# Editing a nanobody against a bacterial acylphosphatase

The target was an acylphosphatase from a bacterial candidate phylum: MAMAKARAIVRITGEVQGVGFRNFTVRKARPLGLSGYVQNLRDGSVRAEIEGERDQIEKLLEILKTEGPGQIENLEVIWSDYLDEFTGFGIQM

The starting nanobody was: QVQLQESGGGLVQAGGSLRLSCAASGSISSIYRMGWYRQAPGKQREFVAISRDGFLRYAGSVKGRFTISRDNAKNTVYLQMNSLEPEDTAVYYCNVVTPSAEYWGQGTQVTVSA

Backbone model:
């Protein structure tokens, strides 16, 4: 049975800007077949919207927590429907 | 919590225009993103247009015909739909994302007759 596709809306707080976090996220997301974006917000947090197979999204989030640069204080996820909204995965300025 | 009220849907002939509005009310401190999605009978809900942090993105099928805009003072997002085609017939849903949650409106019907 194929794994369900999903969308995750993610907010990441901590020491996550200016440390290569967005580039790391892109490098890890693309091989997992994920689409979406990662973006620095003015309040110092990072936002991502990620679409793809749910298990691959979960794998990316684990990689960010355990292997990502900087220091994550909190990673919040809102799960939503896959809507095929994105082409590729990149940094949104 | 947050309530969304869409308006502006209706019947229109091909080539015509409609303007949809969606007002967000309730306990809103900030909104990351507002957007429009649509669902035609027998199809999956699909992306139409979004506005976030000054960025606008459109589905390819509506680019050049639809314009999203946002009045942050009123927490309202608009969709100006020009050059409507029968294939644009769908229920249009407003979507709002805050730091803590995602919200969907009830939908407003747009019907484009040939």
């Amino acid at each position: 049975m194929a794994m369900a596709k999903a969308r995750a809306i993610v907010r990441i707080t901590g020491e996550v800007q200016g440390v290569g976090f967005r580039n790391f996220t892109v490098r890890k997301a693309r091989p997992l077949g994920l689409s979406g974006y990662v973006q620095n917000l003015r309040d110092g947090s990072v936002r991502a919207e990620i679409e793809g197979e749910r298990d691959q999204i979960e794998k990316l989030l684990e990689i960010l927590k355990t292997e990502g640069p900087g220091q994550i204080e909190n990673l919040e996820v809102i799960w939503s429907d896959y809507l095929d909204e994105f082409t590729g995965f990149g940094i949104q300025m | 919590q947050v309530q969304l009220q869409e308006s502006g849907g209706g019947l229109v002939q091909a080539g015509g225009s409609l303007r949809l509005s969606c007002a967000a009310s309730g306990s809103i401190s900030s909104i990351y993103r507002m957007g429009w999605y649509r669902q035609a009978p027998g199809k999956q809900r699909e992306f139409v247009a979004i506005s976030r942090d000054g960025f606008l993105r459109y589905a390819g099928s509506v680019k050049g015909r639809f314009t999203i805009s946002r009045d942050n003072a009123k927490n309202t997002v608009y969709l100006q739909m020009n050059s409507l085609e029968p294939e644009d017939t769908a229920v249009y849903y407003c979507n709002v994302v805050t730091p803590s949650a995602e919200y969907w409106g009830q939908g407003t019907q747009v019907t484009v007759s040939a």

The site spanned the target's strands, including Arg7, Ile9, Arg11, Gln39, Leu41, Arg47 and Glu49, and loop residues such as Glu85 and Met93. Numbering is sequential along each chain, and edits always refer to the binder. Nothing was measured: all structures and binding effects are computational predictions. Each variant was compared with the parent sequence, meaning the best design up to that point.

## 1. Tyr32Asn + Ser100Asn

In CDR1, Tyr32 hydrogen-bonded to target Arg11 and lay against Arg11, Leu41 and Arg47. In CDR3, Ser100 grazed target Ile78.

Predicted binding was weaker, and no reliable pose emerged. A small polar amide may have been a poor partner for target Leu41, though either edit could have been responsible.

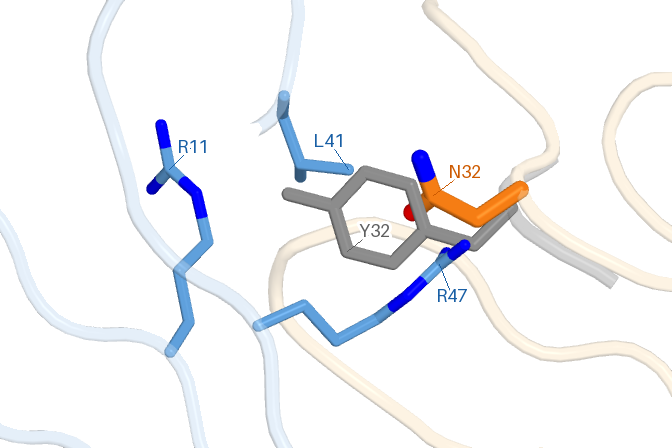
Tyr32Asn near target Arg11, Leu41 and Arg47, with the old side chain gray, the new one orange and target residues blue. In every panel, a dashed line is a polar contact in that particular model; the text follows the consensus of the predictions, so the two can differ.

## 2. Arg33Lys + Arg52Asn + Asp53Gln

Arg33 formed salt bridges with target Glu49 and Glu85, close to positively charged Arg7. In CDR2, Arg52 contacted target Tyr37 and Gln92 near Arg47, with which Asp53 paired.

Predicted binding was far stronger, and this became the parent sequence. Lys33 kept the salt bridges, Asn52 hydrogen-bonded to target Tyr37 and Gln39, and Gln53 bonded to the backbone of target Asn40 and Met93. Neutral amides plausibly suited this polar patch while easing repulsion from Arg47, but no edit could be credited individually.

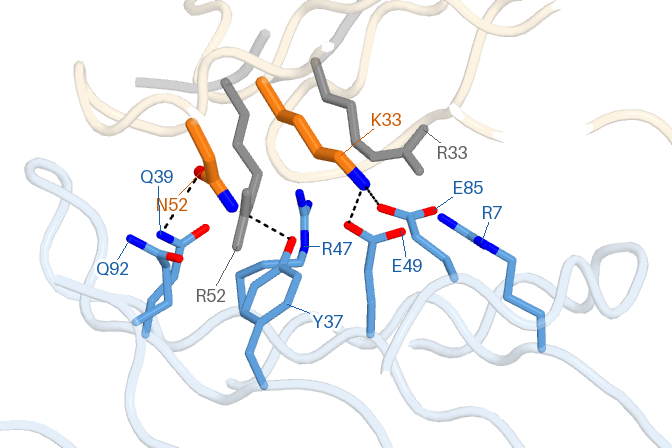
Arg33Lys and Arg52Asn with target Arg7, Tyr37, Gln39, Arg47, Glu49 and Glu85.

## 3. Asn52Thr + Ala101Leu + Glu102Gly

Asn52 bonded to target Tyr37 and Gln39. In CDR3, Ala101 brushed target Ile78, while Glu102 touched Ile9 and hydrogen-bonded to Ser80.

The combination was predicted to be severely damaging, leaving the pose uncertain. Threonine's shorter reach and glycine's missing side chain may have cost hydrogen bonds in both loops.

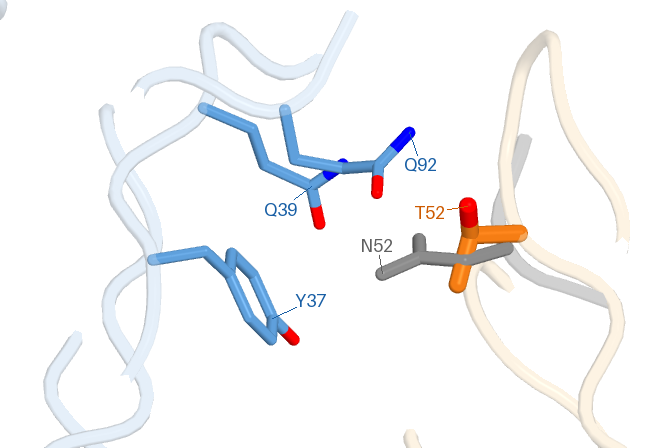
Asn52Thr, laid onto the parent's pose, near target Tyr37, Gln39 and Gln92.

## 4. Phe55Trp + Ser100Arg

Phe55 in CDR2 rested on target Met93, and Ser100 skimmed target Arg11, Glu76 and Ile78.

Predicted binding weakened. Trp55 met target Gln92 instead of Met93, and Arg100 only grazed Ile78. Losing the hydrophobic pairing with methionine, or adding positive charge near Arg11, could have been the cost.

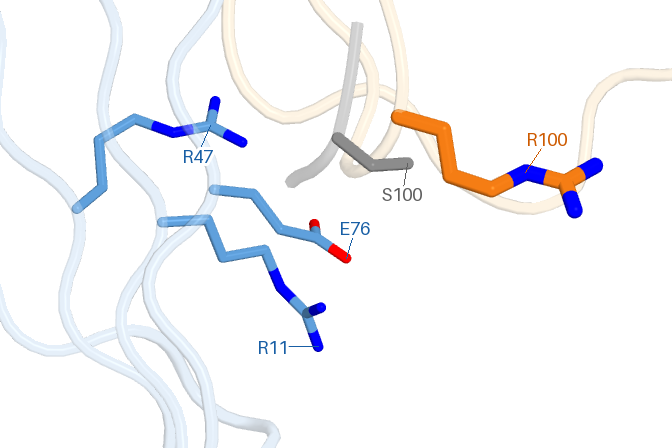
Ser100Arg beside target Arg11, Arg47 and Glu76.

## 5. Arg57Lys + Ser100Asn

Arg57 in CDR2 held target Glu85 by a salt bridge and a backbone hydrogen bond, and leaned on Phe86. Ser100 was peripheral.

The pair was predicted to be tolerated, without displacing the parent sequence. Lys57 kept only the backbone bond, while Asn100 touched target Arg11 and bonded to Glu76, so losses and gains may have cancelled. This also cast suspicion on Tyr32Asn in variant 1, although the parent differed.

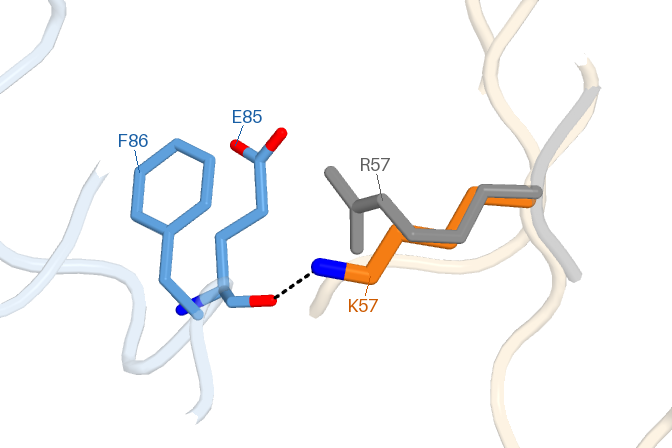
Arg57Lys with target Glu85 and Phe86.

## 6. Tyr32Val

Tyr32 now lay against target Leu41 and Arg42.

Predicted binding was essentially unchanged, and the edit was not kept. Val32 retained the Leu41 contact, and binder Asn52 gained one with target Gln92. A small hydrophobic side chain apparently sufficed.

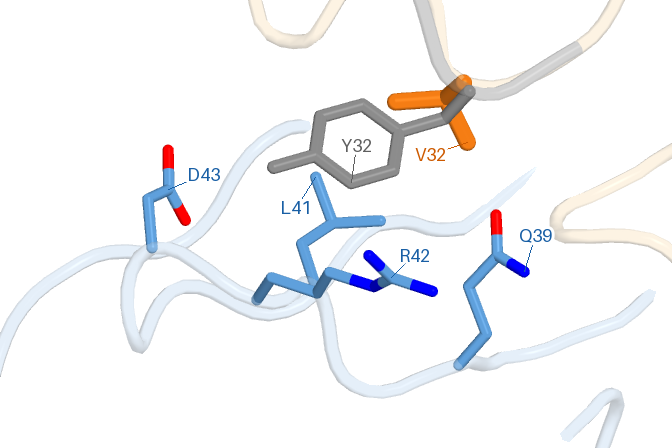
Tyr32Val near target Gln39, Leu41 and Arg42.

## 7. Pro99His

Pro99 in CDR3 sat against target Arg11 and Leu41.

Histidine was predicted to be tolerated but was not adopted. It touched only Arg11. Binder Tyr32 gained a hydrogen bond to target Arg47, while Lys33 lost its bridge to target Glu85, perhaps an even trade.

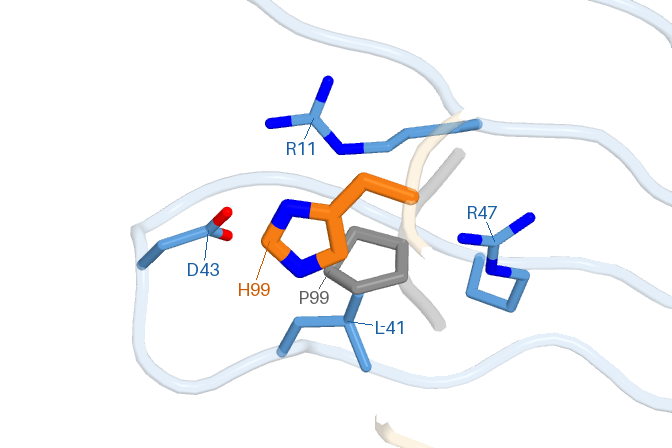
Pro99His with target Arg11, Leu41 and Arg47.

## 8. Pro99Ser + Glu102Gln

Pro99 contacted target Arg11 and Leu41, and Glu102 contacted target Ile9 and Ser80.

Predicted binding stayed level, so the parent sequence remained. The backbone of Ser99 hydrogen-bonded to target Arg11 and Arg47, possibly offsetting the lost proline packing. Gln102 kept Ile9 but missed Ser80.

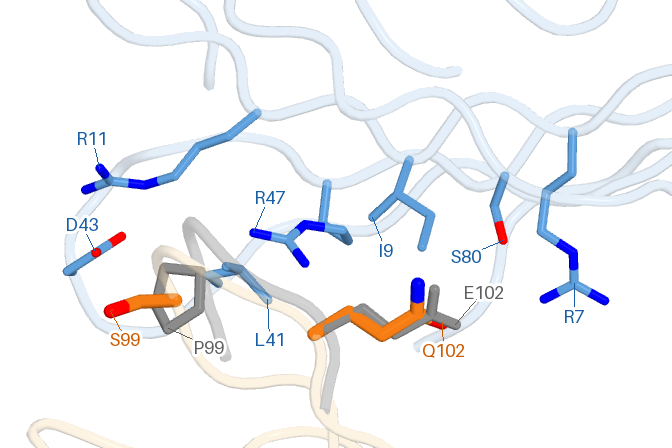
Pro99Ser and Glu102Gln with target Ile9, Arg11, Arg47 and Ser80.

## 9. Ile50Leu

Ile50 in CDR2 made only glancing contact with target Glu85.

The swap was predicted to be damaging. Leucine touched Glu85 just as lightly, so the contacts offered no explanation.

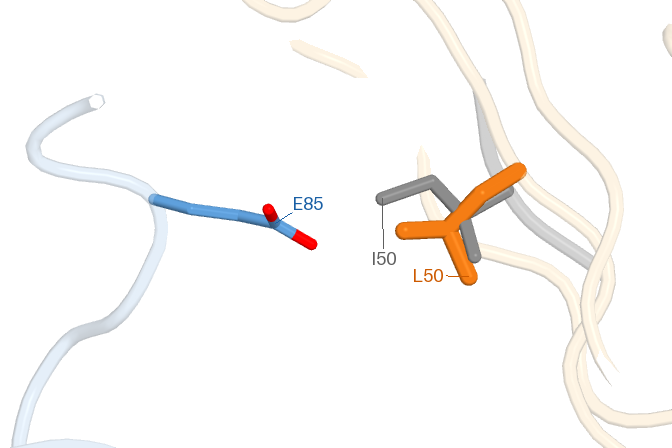
Ile50Leu near target Glu85.

## 10. Glu102Gln

Glu102 rested on target Ile9 and hydrogen-bonded to Ser80.

Alone, this edit was predicted to be tolerated, and it was not carried forward. Glutamine preserved both contacts, suggesting that the negative charge was dispensable.

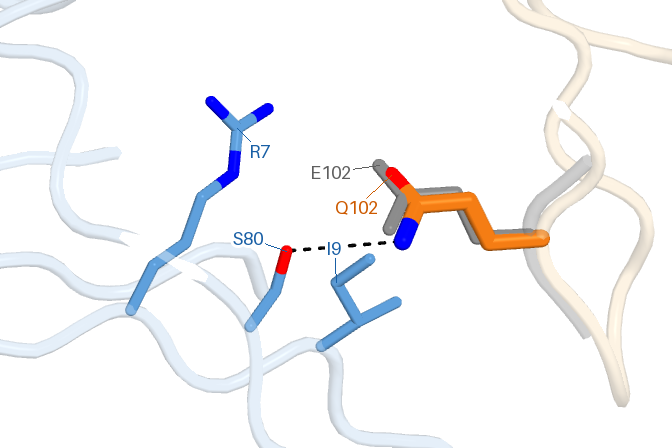
Glu102Gln with target Arg7, Ile9 and Ser80.

## 11. Phe55Tyr + Val97Trp

Phe55 lay on target Met93, and Val97 in CDR3 touched target Arg47.

Predicted binding was much weaker, with no dependable pose. Tryptophan, the larger change, may have crowded the target's strands, but the edits were not separated here.

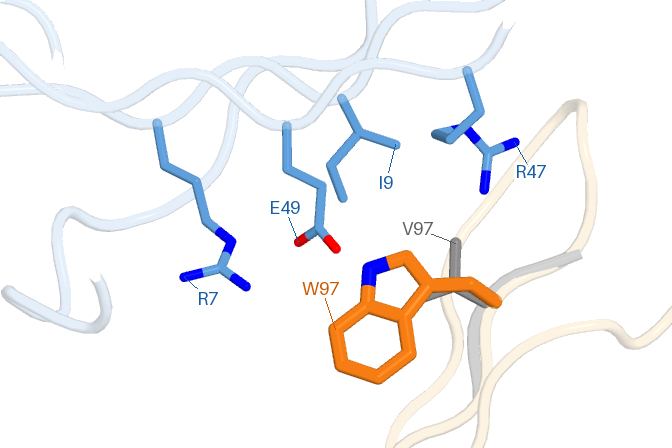
Val97Trp, laid onto the parent's pose, near target Ile9, Arg47 and Glu49.

## 12. Gln53Phe + Ser100Asp

Gln53 lay against target Gln39 and bonded to the backbone of Asn40 and Met93. Ser100 hardly engaged the target.

Together they were predicted to be highly damaging. Phe53 made only faint contacts and lost the hydrogen bonds, a likely cost. Asp100 formed a salt bridge with target Arg11 but sat near the like charge of Glu76.

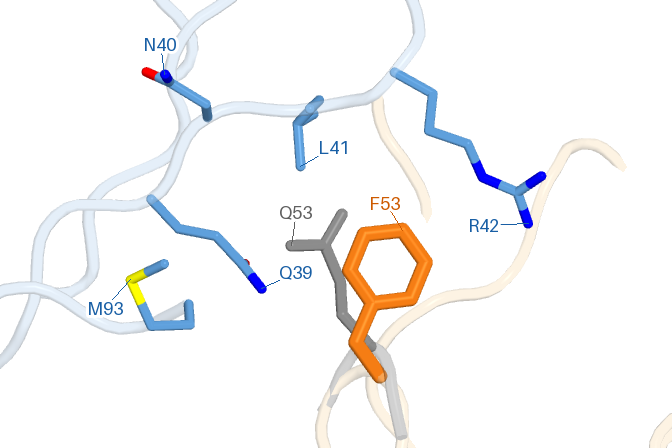
Gln53Phe with target Gln39, Asn40, Arg42 and Met93.

## 13. Gln53Phe

This edit alone replaced the amide that bonded to the backbone of target Asn40 and Met93.

Predicted binding was again far weaker. The ring settled against target Gln39 and Leu41, but its packing apparently could not replace those hydrogen bonds.

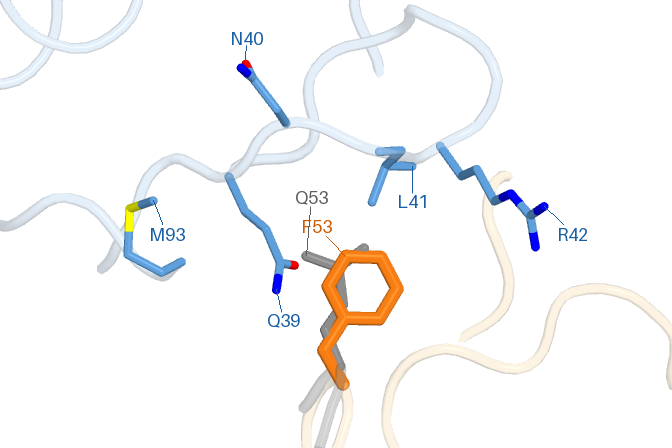
Gln53Phe with target Gln39, Asn40, Leu41 and Met93.

## 14. Val97Leu + Pro99Thr

Val97 touched target Arg47, and Pro99 touched target Arg11 and Leu41.

The pair was predicted to be advantageous and entered the parent sequence. Leu97 reached target Ile9 and Glu49, while Thr99 kept Arg11 and bonded through its backbone to Arg47. Leucine's extra reach may have filled space beside Ile9, though neither edit was tried alone.

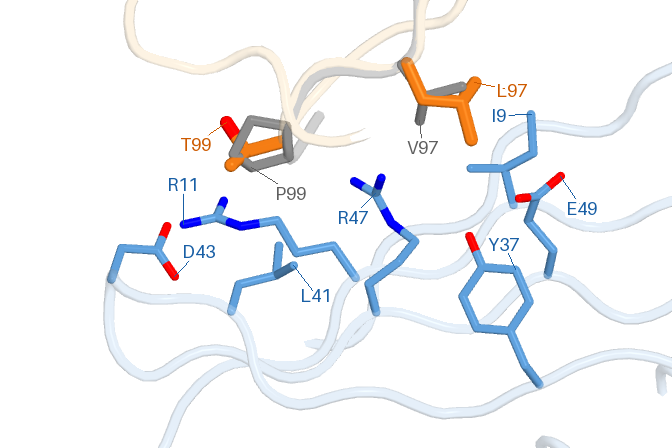
Val97Leu and Pro99Thr with target Ile9, Arg11, Arg47 and Glu49.

## 15. Tyr32Val

In the updated parent sequence, Tyr32 still contacted target Leu41 and Arg42.

This time predicted binding was stronger, and the edit was kept. Val32 touched Leu41 just as in variant 6, so its contacts did not explain the difference. The benefit presumably depended on the altered CDR3.

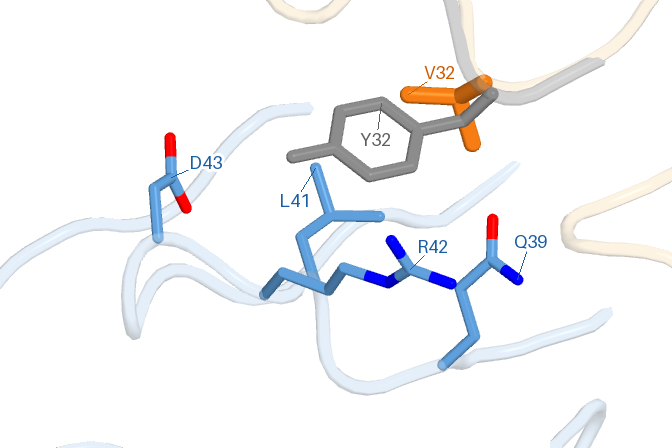
Tyr32Val beside target Leu41, Arg42 and Asp43.

## 16. Phe55Thr + Thr98Ile + Ala101Val

Phe55 rested on target Met93, the backbone of Thr98 bonded to target Arg47, and Ala101 brushed target Ile78.

These edits were predicted to be strongly damaging. The pose shifted, none of the new residues held a stable contact, and binder Val32 left target Leu41. Removing the ring from Met93 or disturbing CDR3 may have loosened the fit.

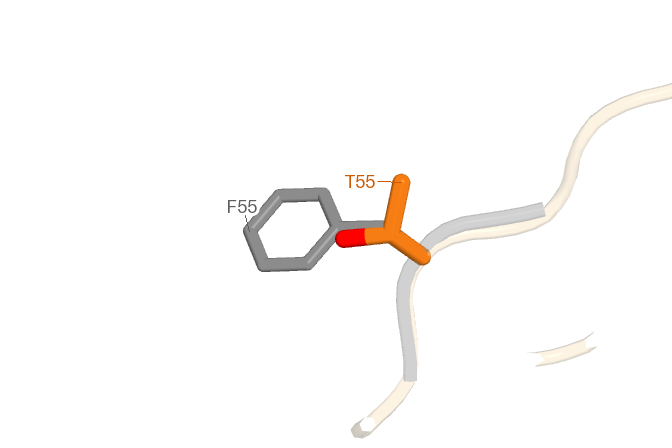
Phe55Thr, with the old binder laid onto the new pose and no target residue close enough to draw.

## 17. Phe55Tyr

Phe55 again began against target Met93.

Tyrosine was predicted to be tolerated, and the parent sequence stood. The ring stayed on Met93, pointing to Val97Trp as the likelier problem in variant 11, albeit in an earlier parent.

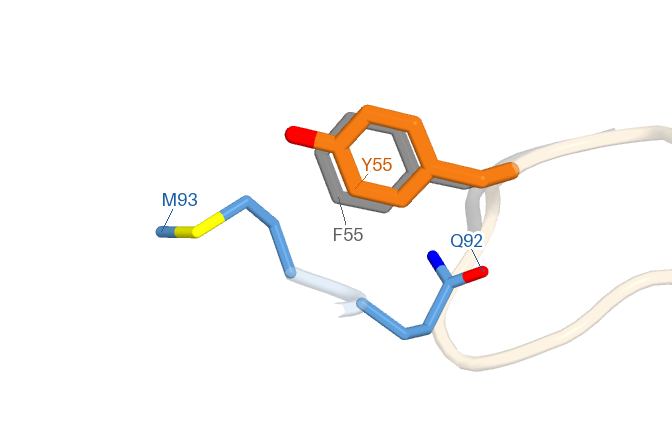
Phe55Tyr with target Gln92 and Met93.

## 18. Val32Thr + Phe55Ser + Arg57Gln

Val32 touched target Leu41, Phe55 touched target Met93, and Arg57 engaged target Glu85 and Phe86.

Predicted binding fell sharply, and the nanobody adopted a different pose. Thr32 and Ser55 found no lasting partners, while Gln57 met target Leu83. Losing hydrophobic packing and a salt bridge together was probably too much.

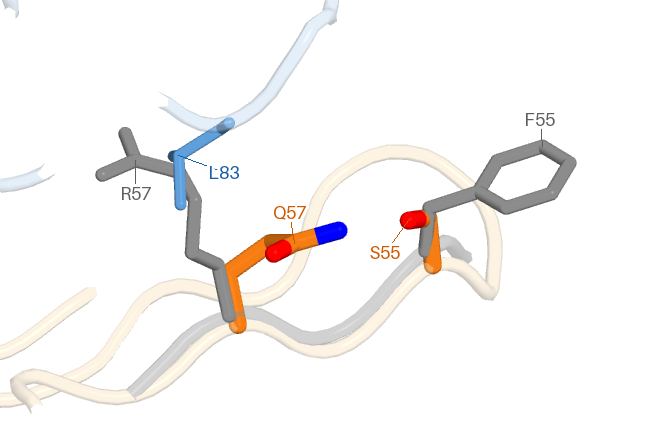
Arg57Gln and Phe55Ser, with the old binder laid onto the new pose, and target Leu83.

## 19. Lys33Ser

Lys33 formed salt bridges with target Glu49 and Glu85.

This single edit was predicted to be severely damaging, and no credible pose remained. Short, uncharged serine presumably could neither reach nor balance the glutamates.

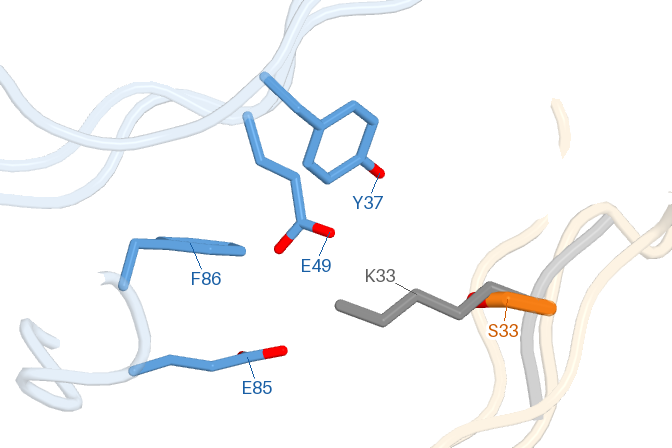
Lys33Ser, laid onto the parent's pose, near target Glu49 and Glu85.

## What this target wants from a binder

The best design was variant 15, carrying Tyr32Val + Arg33Lys + Arg52Asn + Asp53Gln + Val97Leu + Pro99Thr. Its interface was confidently modelled, and its predicted binding was far stronger than at the start.

Its sequence was: QVQLQESGGGLVQAGGSLRLSCAASGSISSIVKMGWYRQAPGKQREFVAISNQGFLRYAGSVKGRFTISRDNAKNTVYLQMNSLEPEDTAVYYCNVLTTSAEYWGQGTQVTVSA

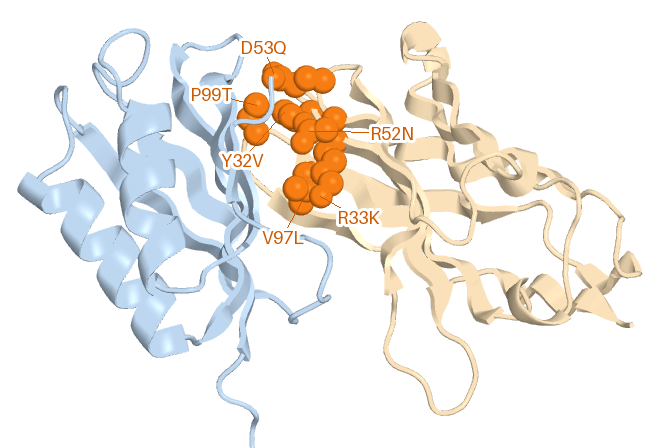
The final complex, with the target pale blue, the binder pale orange and side chains that differ from the start as orange spheres.

The predictions favor a long, positive side chain at binder position 33, facing target Glu49 and Glu85, and an amide at 53 that reaches the target's backbone. Single edits supported both. Less directly, they favor asparagine at 52 near target Gln39 and a basic residue at 57 beside Glu85.

For hydrophobic packing, they favor valine at binder position 32 against target Leu41, phenylalanine or tyrosine at 55 against Met93, and leucine at 97 against Ile9, paired with threonine at 99. Position 99 accepted several side chains, and 102 accepted glutamate or glutamine. The binder's framework residues Tyr37, Arg45, Phe47 and Trp104, never edited, met target Leu83 or Glu85.

The predictions argue against serine at binder position 33, phenylalanine at 53 and leucine at 50. Tryptophan at 55 or 97, and small polar residues at 32 or 55, also look risky, though they appeared only alongside other edits.